Substitutions in a nanobody modelled against a Fusobacterium DUF4907 protein

The target was a DUF4907 domain-containing protein from Fusobacterium, possibly just one domain of it.

Target sequence: MKKILGILTLGAILLGCNNQKVKEYQGVYTYGHEVRIFQDTKSNQGYWLYSDDDTLESLNRKLREEIETKGAVYPEVKLIIKGIDEGKATNGLAEPNDRKMKVIEYRIIDK

Starting nanobody (VHH, 125 residues): QVQLVESGGGSVQAGGSLRLSCAASGTIDSINTLGWFRQAPGKEREGVAALLRGFGLTYYADSVKGRFTVSLDNAKNTVYLQMNSLKPEDTALYYCAAAKRFIPRLIEPSEVDYWGQGTQVTVSA

Folding the sequences together gives this model.
Amino acid sequence: MKKILGILTLGAILLGCNNQKVKEYQGVYTYGHEVRIFQDTKSNQGYWLYSDDDTLESLNRKLREEIETKGAVYPEVKLIIKGIDEGKATNGLAEPNDRKMKVIEYRIIDK
Amino acid sequence: QVQLVESGGGSVQAGGSLRLSCAASGTIDSINTLGWFRQAPGKEREGVAALLRGFGLTYYADSVKGRFTVSLDNAKNTVYLQMNSLKPEDTALYYCAAAKRFIPRLIEPSEVDYWGQGTQVTVSA
Repeated sequence: MKKILGILTLGAILLGCNNQKVKEYQGVYTYGHEVRIFQDTKSNQGYWLYSDDDTLESLNRKLREEIETKGAVYPEVKLIIKGIDEGKATNGLAEPNDRKMKVIEYRIIDK
Repeated sequence: QVQLVESGGGSVQAGGSLRLSCAASGTIDSINTLGWFRQAPGKEREGVAALLRGFGLTYYADSVKGRFTVSLDNAKNTVYLQMNSLKPEDTALYYCAAAKRFIPRLIEPSEVDYWGQGTQVTVSA
């Protein structure tokens, strides 16, 4: 079967907006009520995460289940992300955040 | 390194107000969560308020909600705690705290990377 990862990565590049590069980031993603914050381990820079498709939503759904069934408070997960650093936030939940990242794909880092 | 220096503590009668300040200096760009703790004599240090830098999110202990407000002046690198409607139970040594991580809740003491020296708040009946 053709690799969805490769297609998604190539698709983003092929469809890509000019001047934006997909790069790899490693860090900690925190999810919860009005929180979608990823902190890059190397730079300590924070990003509000989103995706154009259901890529990030699959992770958010898993973390929401931890909130609802296990009483987790702002669950955290370590990720490797292929994403695009877009700078200024433009969506409502990210509005006070000046920096936003579009997630192309992610991998959960096993502890 | 980051240095945190608190000021604004003092004595006040119940019902009064105080504003604490915490001036941050050093490598402050590495700081992403700021907050206040307090410790009354014979008690454990407890989180009072927290603020996420750059995201405009704040968090408070239930005992101070509606009375205390945490804020940040980025131009002055100073975090404030406005304390209104003070009660004798608010008497404590108040500490400014900073963490490198984004912590969207009250900070736990083990998560703090830098502590201030503390400033005393005393509320008399």

Numbering ran sequentially along each chain, not by an antibody scheme. The target's site comprised strand residues T30, V35, I37, Q39, N44, G46, Y47, W48, E76 and R99, and loop residues E34, S43, V73, Y74 and E95 to D98. All structures and effects were computed rather than measured, by comparing predicted interfaces. Every substitution was in the nanobody, and each variant was made from and compared with the best design so far.

F55S, in CDR2, was predicted to bind more weakly. The phenylalanine had rested against target I37, G46 and W48, and with serine the nanobody could not be placed reliably. A small polar side chain probably left this largely hydrophobic patch uncovered.

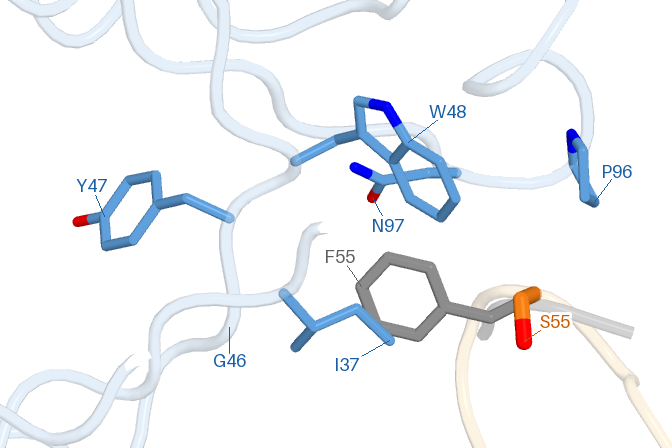
F55S laid onto the earlier pose near target I37, G46 and W48, with the old side chain gray, the new one orange and target residues blue. The close-ups each come from a single predicted structure, whose polar contacts are dashed; only those that persist from model to model count as bonds in the text.

With F55W, predicted affinity fell. Tryptophan kept an aromatic ring, but its binding mode was also uncertain. The patch around target W48 seemed to need a particular size and shape as well as hydrophobicity.

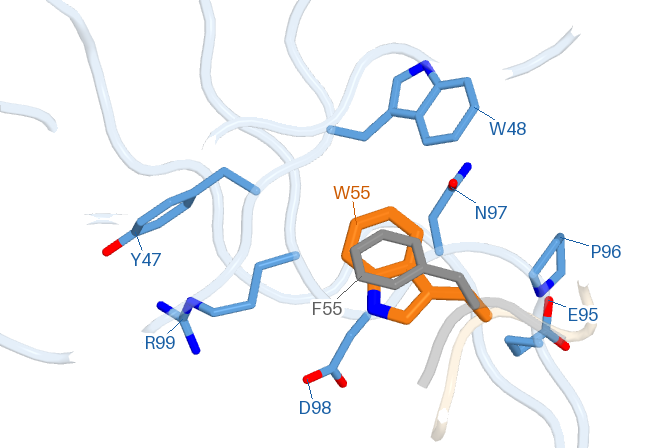
F55W with target Y47, W48 and E95 to R99.

K100T, in CDR3, was predicted to be advantageous and was carried forward. Both residues hydrogen-bonded to target Q39 through their backbone, so the contacts did not explain the gain. A short, branched side chain may have steadied the loop.

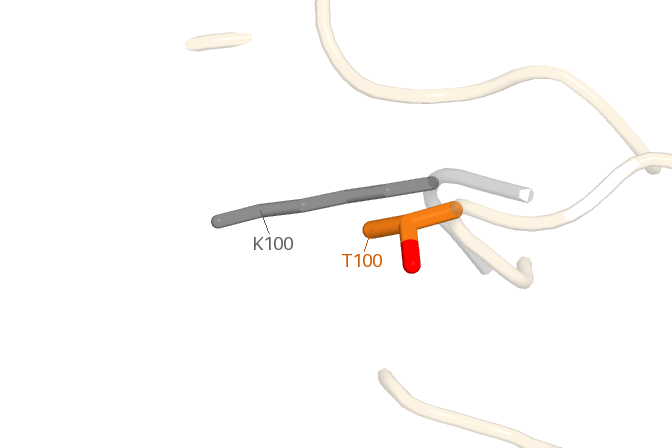
K100T, with no target residue close enough to draw.

D29S+I107T raised predicted affinity greatly, and the pair joined K100T in the best design so far. In CDR1, D29 had made a backbone hydrogen bond to target N44, which S29 only brushed. Position 107 in CDR3 had no lasting target contact with either residue. The contacts left the gain unexplained, and neither substitution could be credited alone.

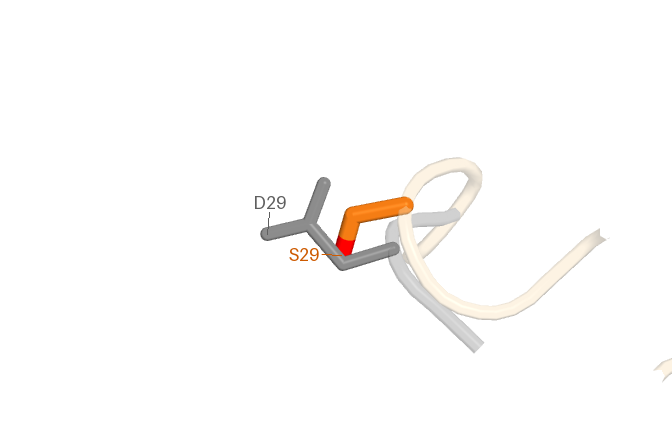
D29S, with no target residue within drawing range.

G54Y, in CDR2, was predicted to bind far more weakly. Glycine had lain at the fringe of target N97 and D98, and tyrosine only grazed G92, A94 and D98. The ring found no substantial contact and may have disturbed the loop holding nanobody F55.

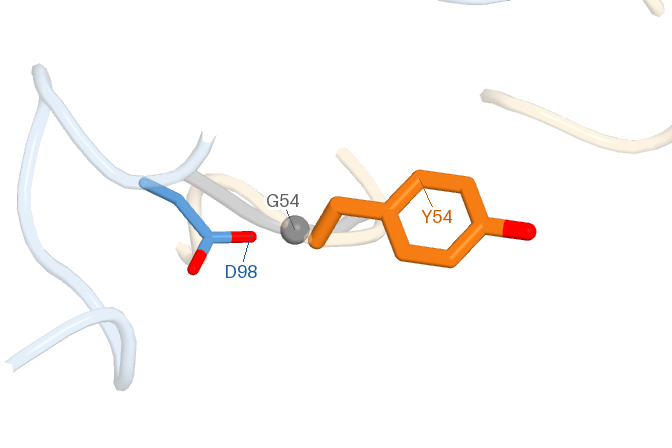
G54Y beside target D98.

Predicted affinity dropped sharply with F55L+R101D. Nanobody F55 had covered target I37, G46, Y47 and W48, while R101 in CDR3 had formed a salt bridge with target E76. No dependable arrangement emerged for the variant. Leucine offered less surface and aspartate could repel E76, but their effects were not separated.

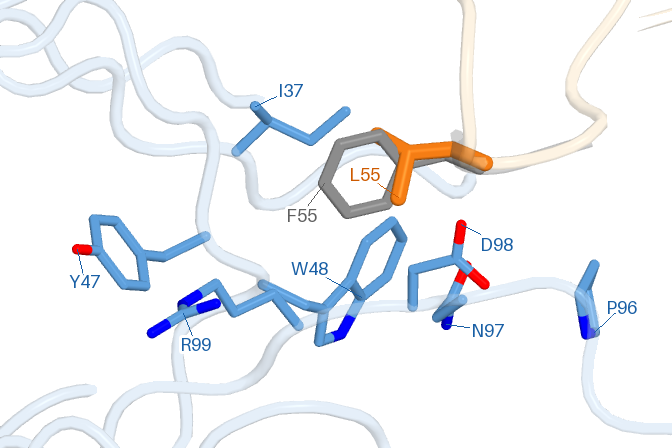
F55L laid onto the earlier pose, with target residues including I37, Y47 and W48.

N32F+P104K was predicted to be highly damaging. N32 in CDR1 had hydrogen-bonded to the backbone of target N44, and P104 in CDR3 had nestled against target T30, V35 and Y74. The variant's placement was uncertain. Phenylalanine's side chain cannot form that bond, and lysine brought charge to a mostly nonpolar patch, so either could have contributed.

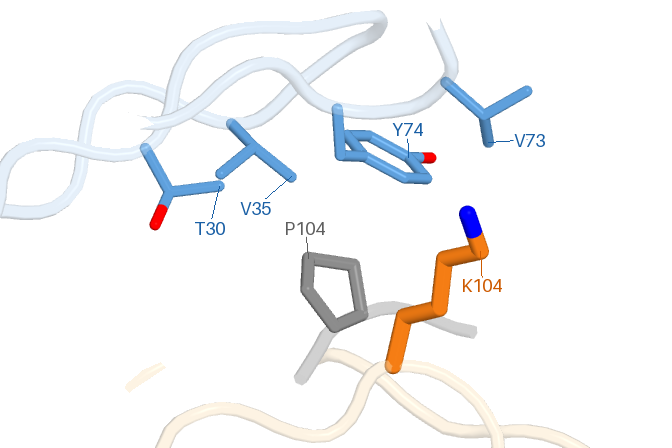
P104K with target T30, V35, V73 and Y74.

For F55L+G56F, predicted affinity decreased steeply, and the model settled on no reliable complex. The variant lost the ring lying against target I37 and W48 and added one next door, where glycine had made no steady contact. The new ring apparently could not stand in for the old, though leucine was again not tested alone.

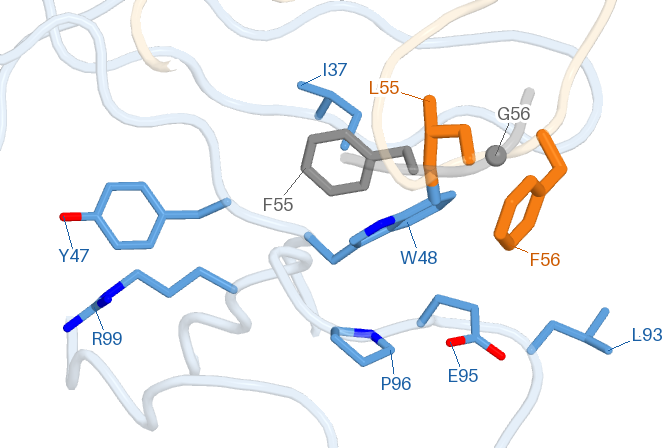
F55L and G56F with target residues including I37, Y47 and W48.

P104V was predicted to bind more weakly. Valine kept proline's contacts with target V35 and Y74 but lost the one with T30. Proline's ring probably both filled this spot better and stiffened CDR3.

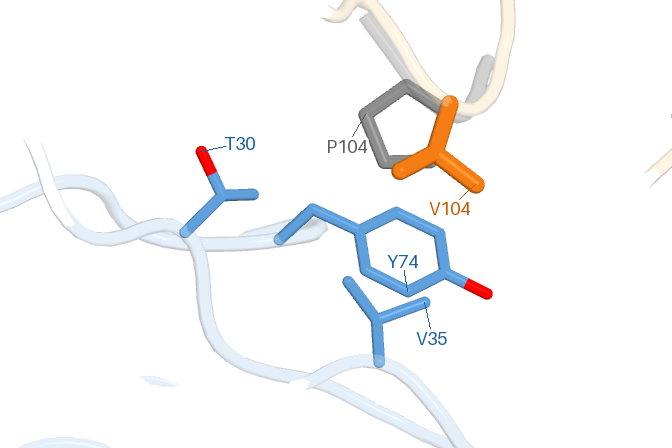
P104V with target T30, V35 and Y74.

G54L+L57F lowered predicted affinity. Leucine at 54 only skimmed target Q45 and D98. At 57, also in CDR2, light contact with target E34, V35, I37 and W48 gave way to firmer packing against V35 and Y74. That packing did not make the pair favorable, perhaps because losing the glycine cost more.

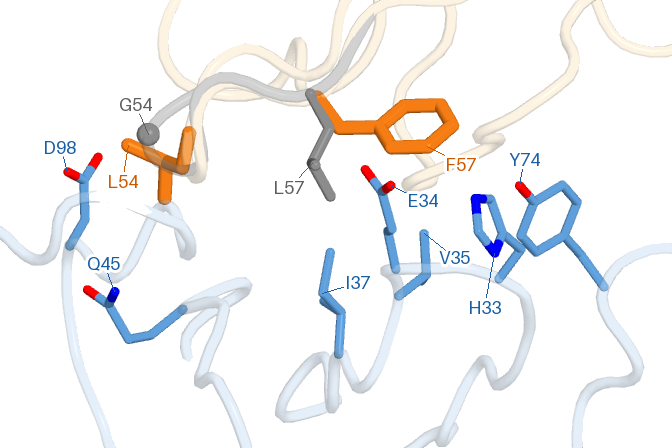
L57F and G54L with target residues including V35, Q45, Y74 and D98.

G54H was predicted to be damaging. Histidine stayed marginal to target P96, N97 and D98, although nanobody R105 gained a contact with target V73. As with tyrosine, a side chain at 54 added little to the interface.

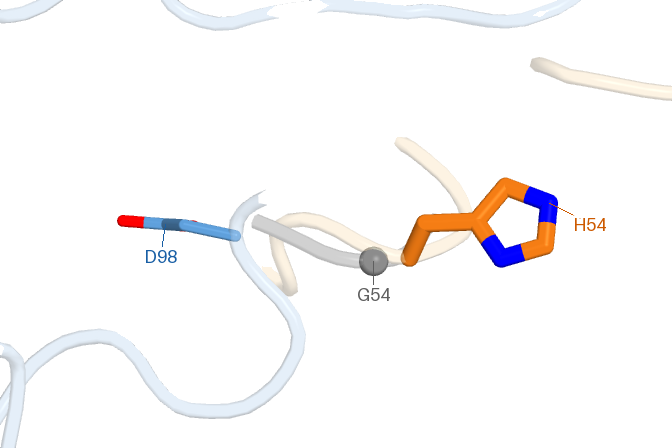
G54H beside target D98.

With P104A, predicted affinity fell a long way. Like valine, alanine retained target V35 and Y74 and lost T30. Its larger penalty suggested that nonpolar bulk mattered here, along with proline's shape.

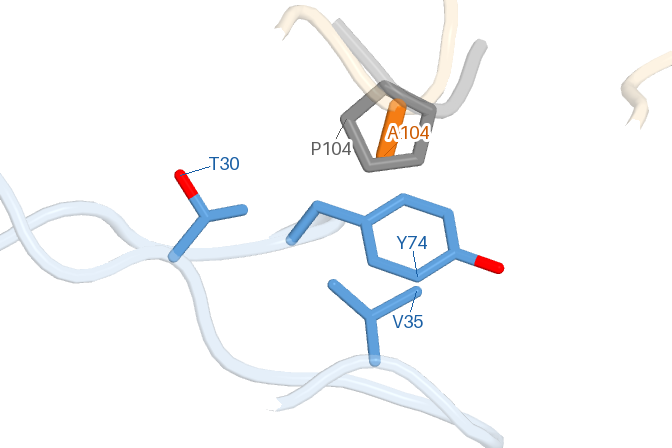
P104A with target T30, V35 and Y74.

L57Y+F102H was predicted to bind more weakly. F102 in CDR3 had lain against target I37, Q39 and G46, with a backbone hydrogen bond to Q39. Histidine contacted target T30, I37 and Q39 and hydrogen-bonded to Q39 and E76, while tyrosine at 57 only brushed E95 and D98.

The nanobody shifted in this variant. Its G56 and R101 gained hydrogen bonds to target D98 and V73, but its S30 and N32 lost theirs to N44, and T100 lost its bond to Q39. The new polar contacts apparently did not repay the loss of the original ones.

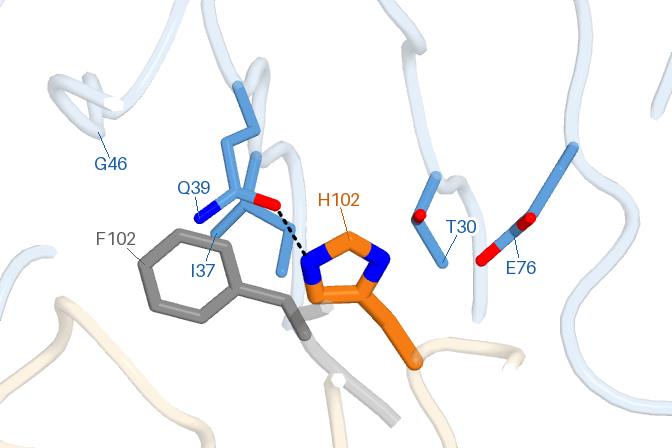
F102H with target T30, I37, Q39, G46 and E76.

N32H+G54K brought a large decrease in predicted affinity and left the binding mode unresolved. It replaced both the asparagine bonded to target N44 and the glycine near D98. Lysine might have paired with that aspartate, but no benefit was evident, and the loss could not be assigned to either substitution.

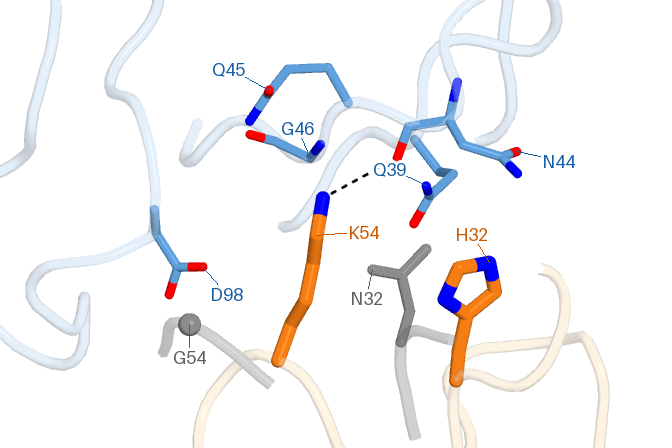
G54K and N32H with target residues including N44 and D98.

I31T, in CDR1, was predicted to bind more tightly and was added to the best design so far. Isoleucine had only grazed target N44, threonine made no steady contact, and nanobody S30 lost its backbone hydrogen bond to N44. These changes did not account for the gain, which may have come from the loop's own conformation.

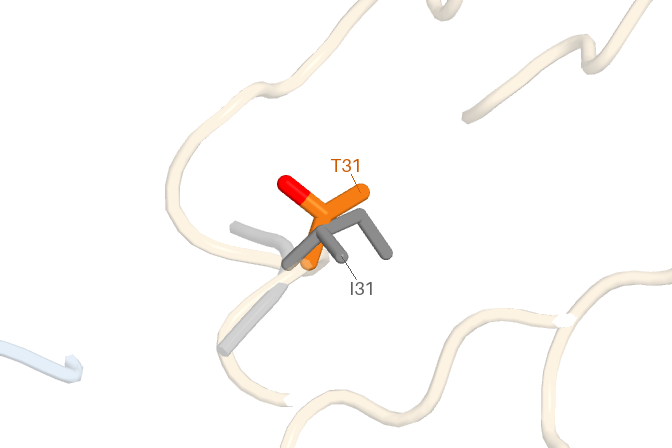
I31T, with no target residue near enough to draw.

Predicted affinity decreased with T100E. The backbone hydrogen bond to target Q39 persisted, and nanobody S30 regained its bond to N44, so the contacts gave no reason for the loss. Threonine had now outperformed both lysine and glutamate, suggesting a preference for a short, uncharged side chain.

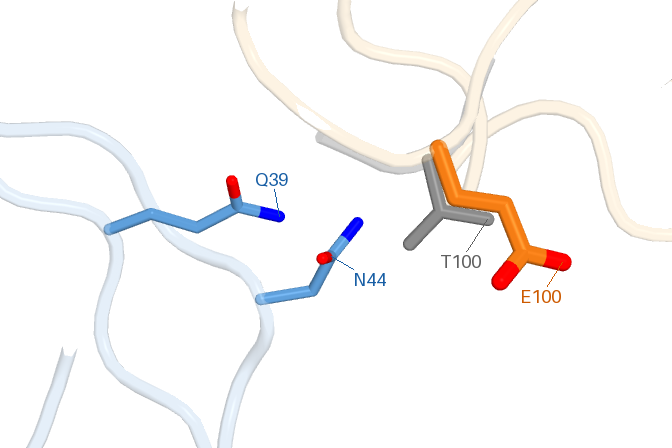
T100E with target Q39 and N44.

G54R was predicted to be severely damaging. Glycine had sat lightly by target P96 and D98, and with arginine no trustworthy placement was found. Despite the nearby negative charge, the position seemed to need glycine's small size or backbone freedom.

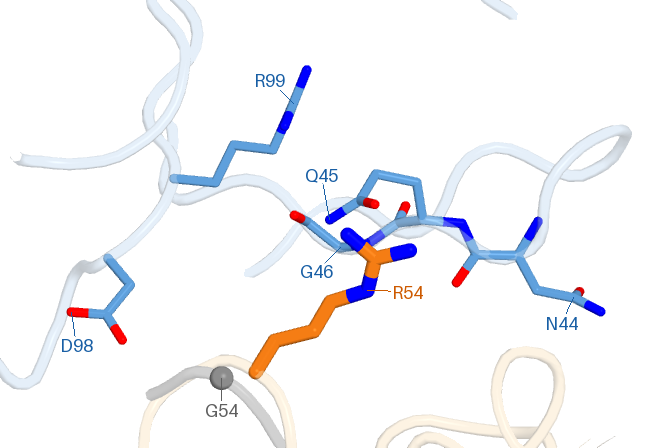
G54R laid onto the earlier pose, with target N44, Q45, G46, D98 and R99.

N32Y was predicted to bind much more weakly. Tyrosine leaned against target N44 instead of hydrogen-bonding to its backbone, and nanobody S29 lost the backbone bond it made to N44 in the best design so far. A bulky ring probably disrupted the close polar fit of CDR1.

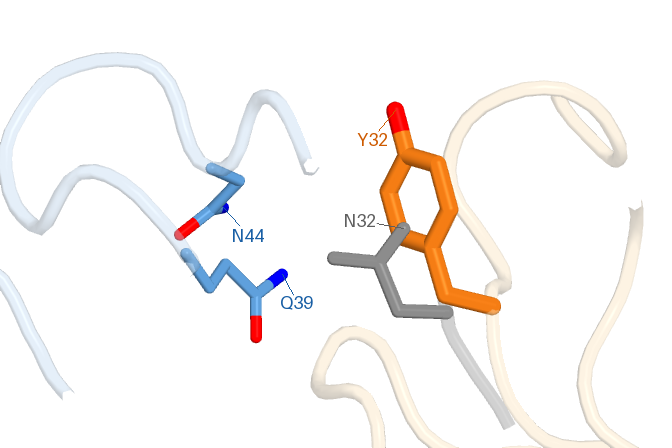
N32Y with target Q39 and N44.

The best design overall was D29S+I31T+K100T+I107T. It was predicted to bind far more tightly than the start, with a confidently modelled interface.

Final sequence: QVQLVESGGGSVQAGGSLRLSCAASGTISSTNTLGWFRQAPGKEREGVAALLRGFGLTYYADSVKGRFTVSLDNAKNTVYLQMNSLKPEDTALYYCAAATRFIPRLTEPSEVDYWGQGTQVTVSA

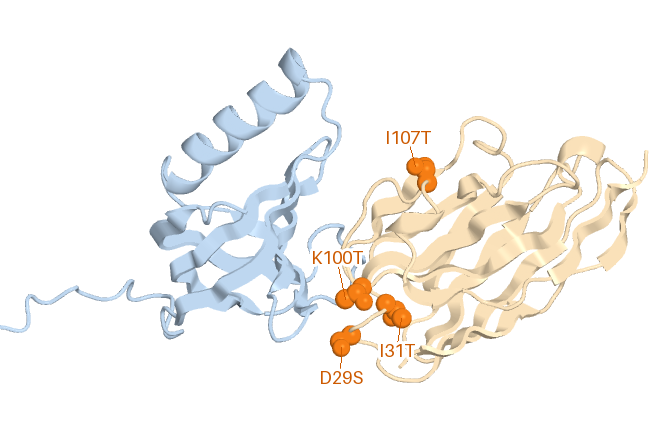
The final complex, with the target pale blue, the nanobody pale orange and side chains that differ from the start as orange spheres.

For this target, the predictions favored two hydrophobic anchors on the nanobody: phenylalanine at 55 against target I37, G46, Y47, W48 and N97, and proline at 104 against target T30, V35 and Y74. Nanobody F102 covered target I37, Q39 and G46, and R101 paired with target E76, though both were changed only alongside other residues. Nanobody R105 also lay against target Y74.

Among polar contacts, the predictions favored asparagine at 32 bonded to the backbone of target N44, supported by backbone bonds from nanobody S29 to N44 and from T100 and F102 to Q39. The gains came from small polar residues at 31, at 100, and at 29 and 107 as a pair, without any clear new side-chain contact. The changes to avoid, as modelled, were replacing glycine at 54, putting a ring at 32 or a charge at 100, and altering the size or shape of the anchors at 55 and 104.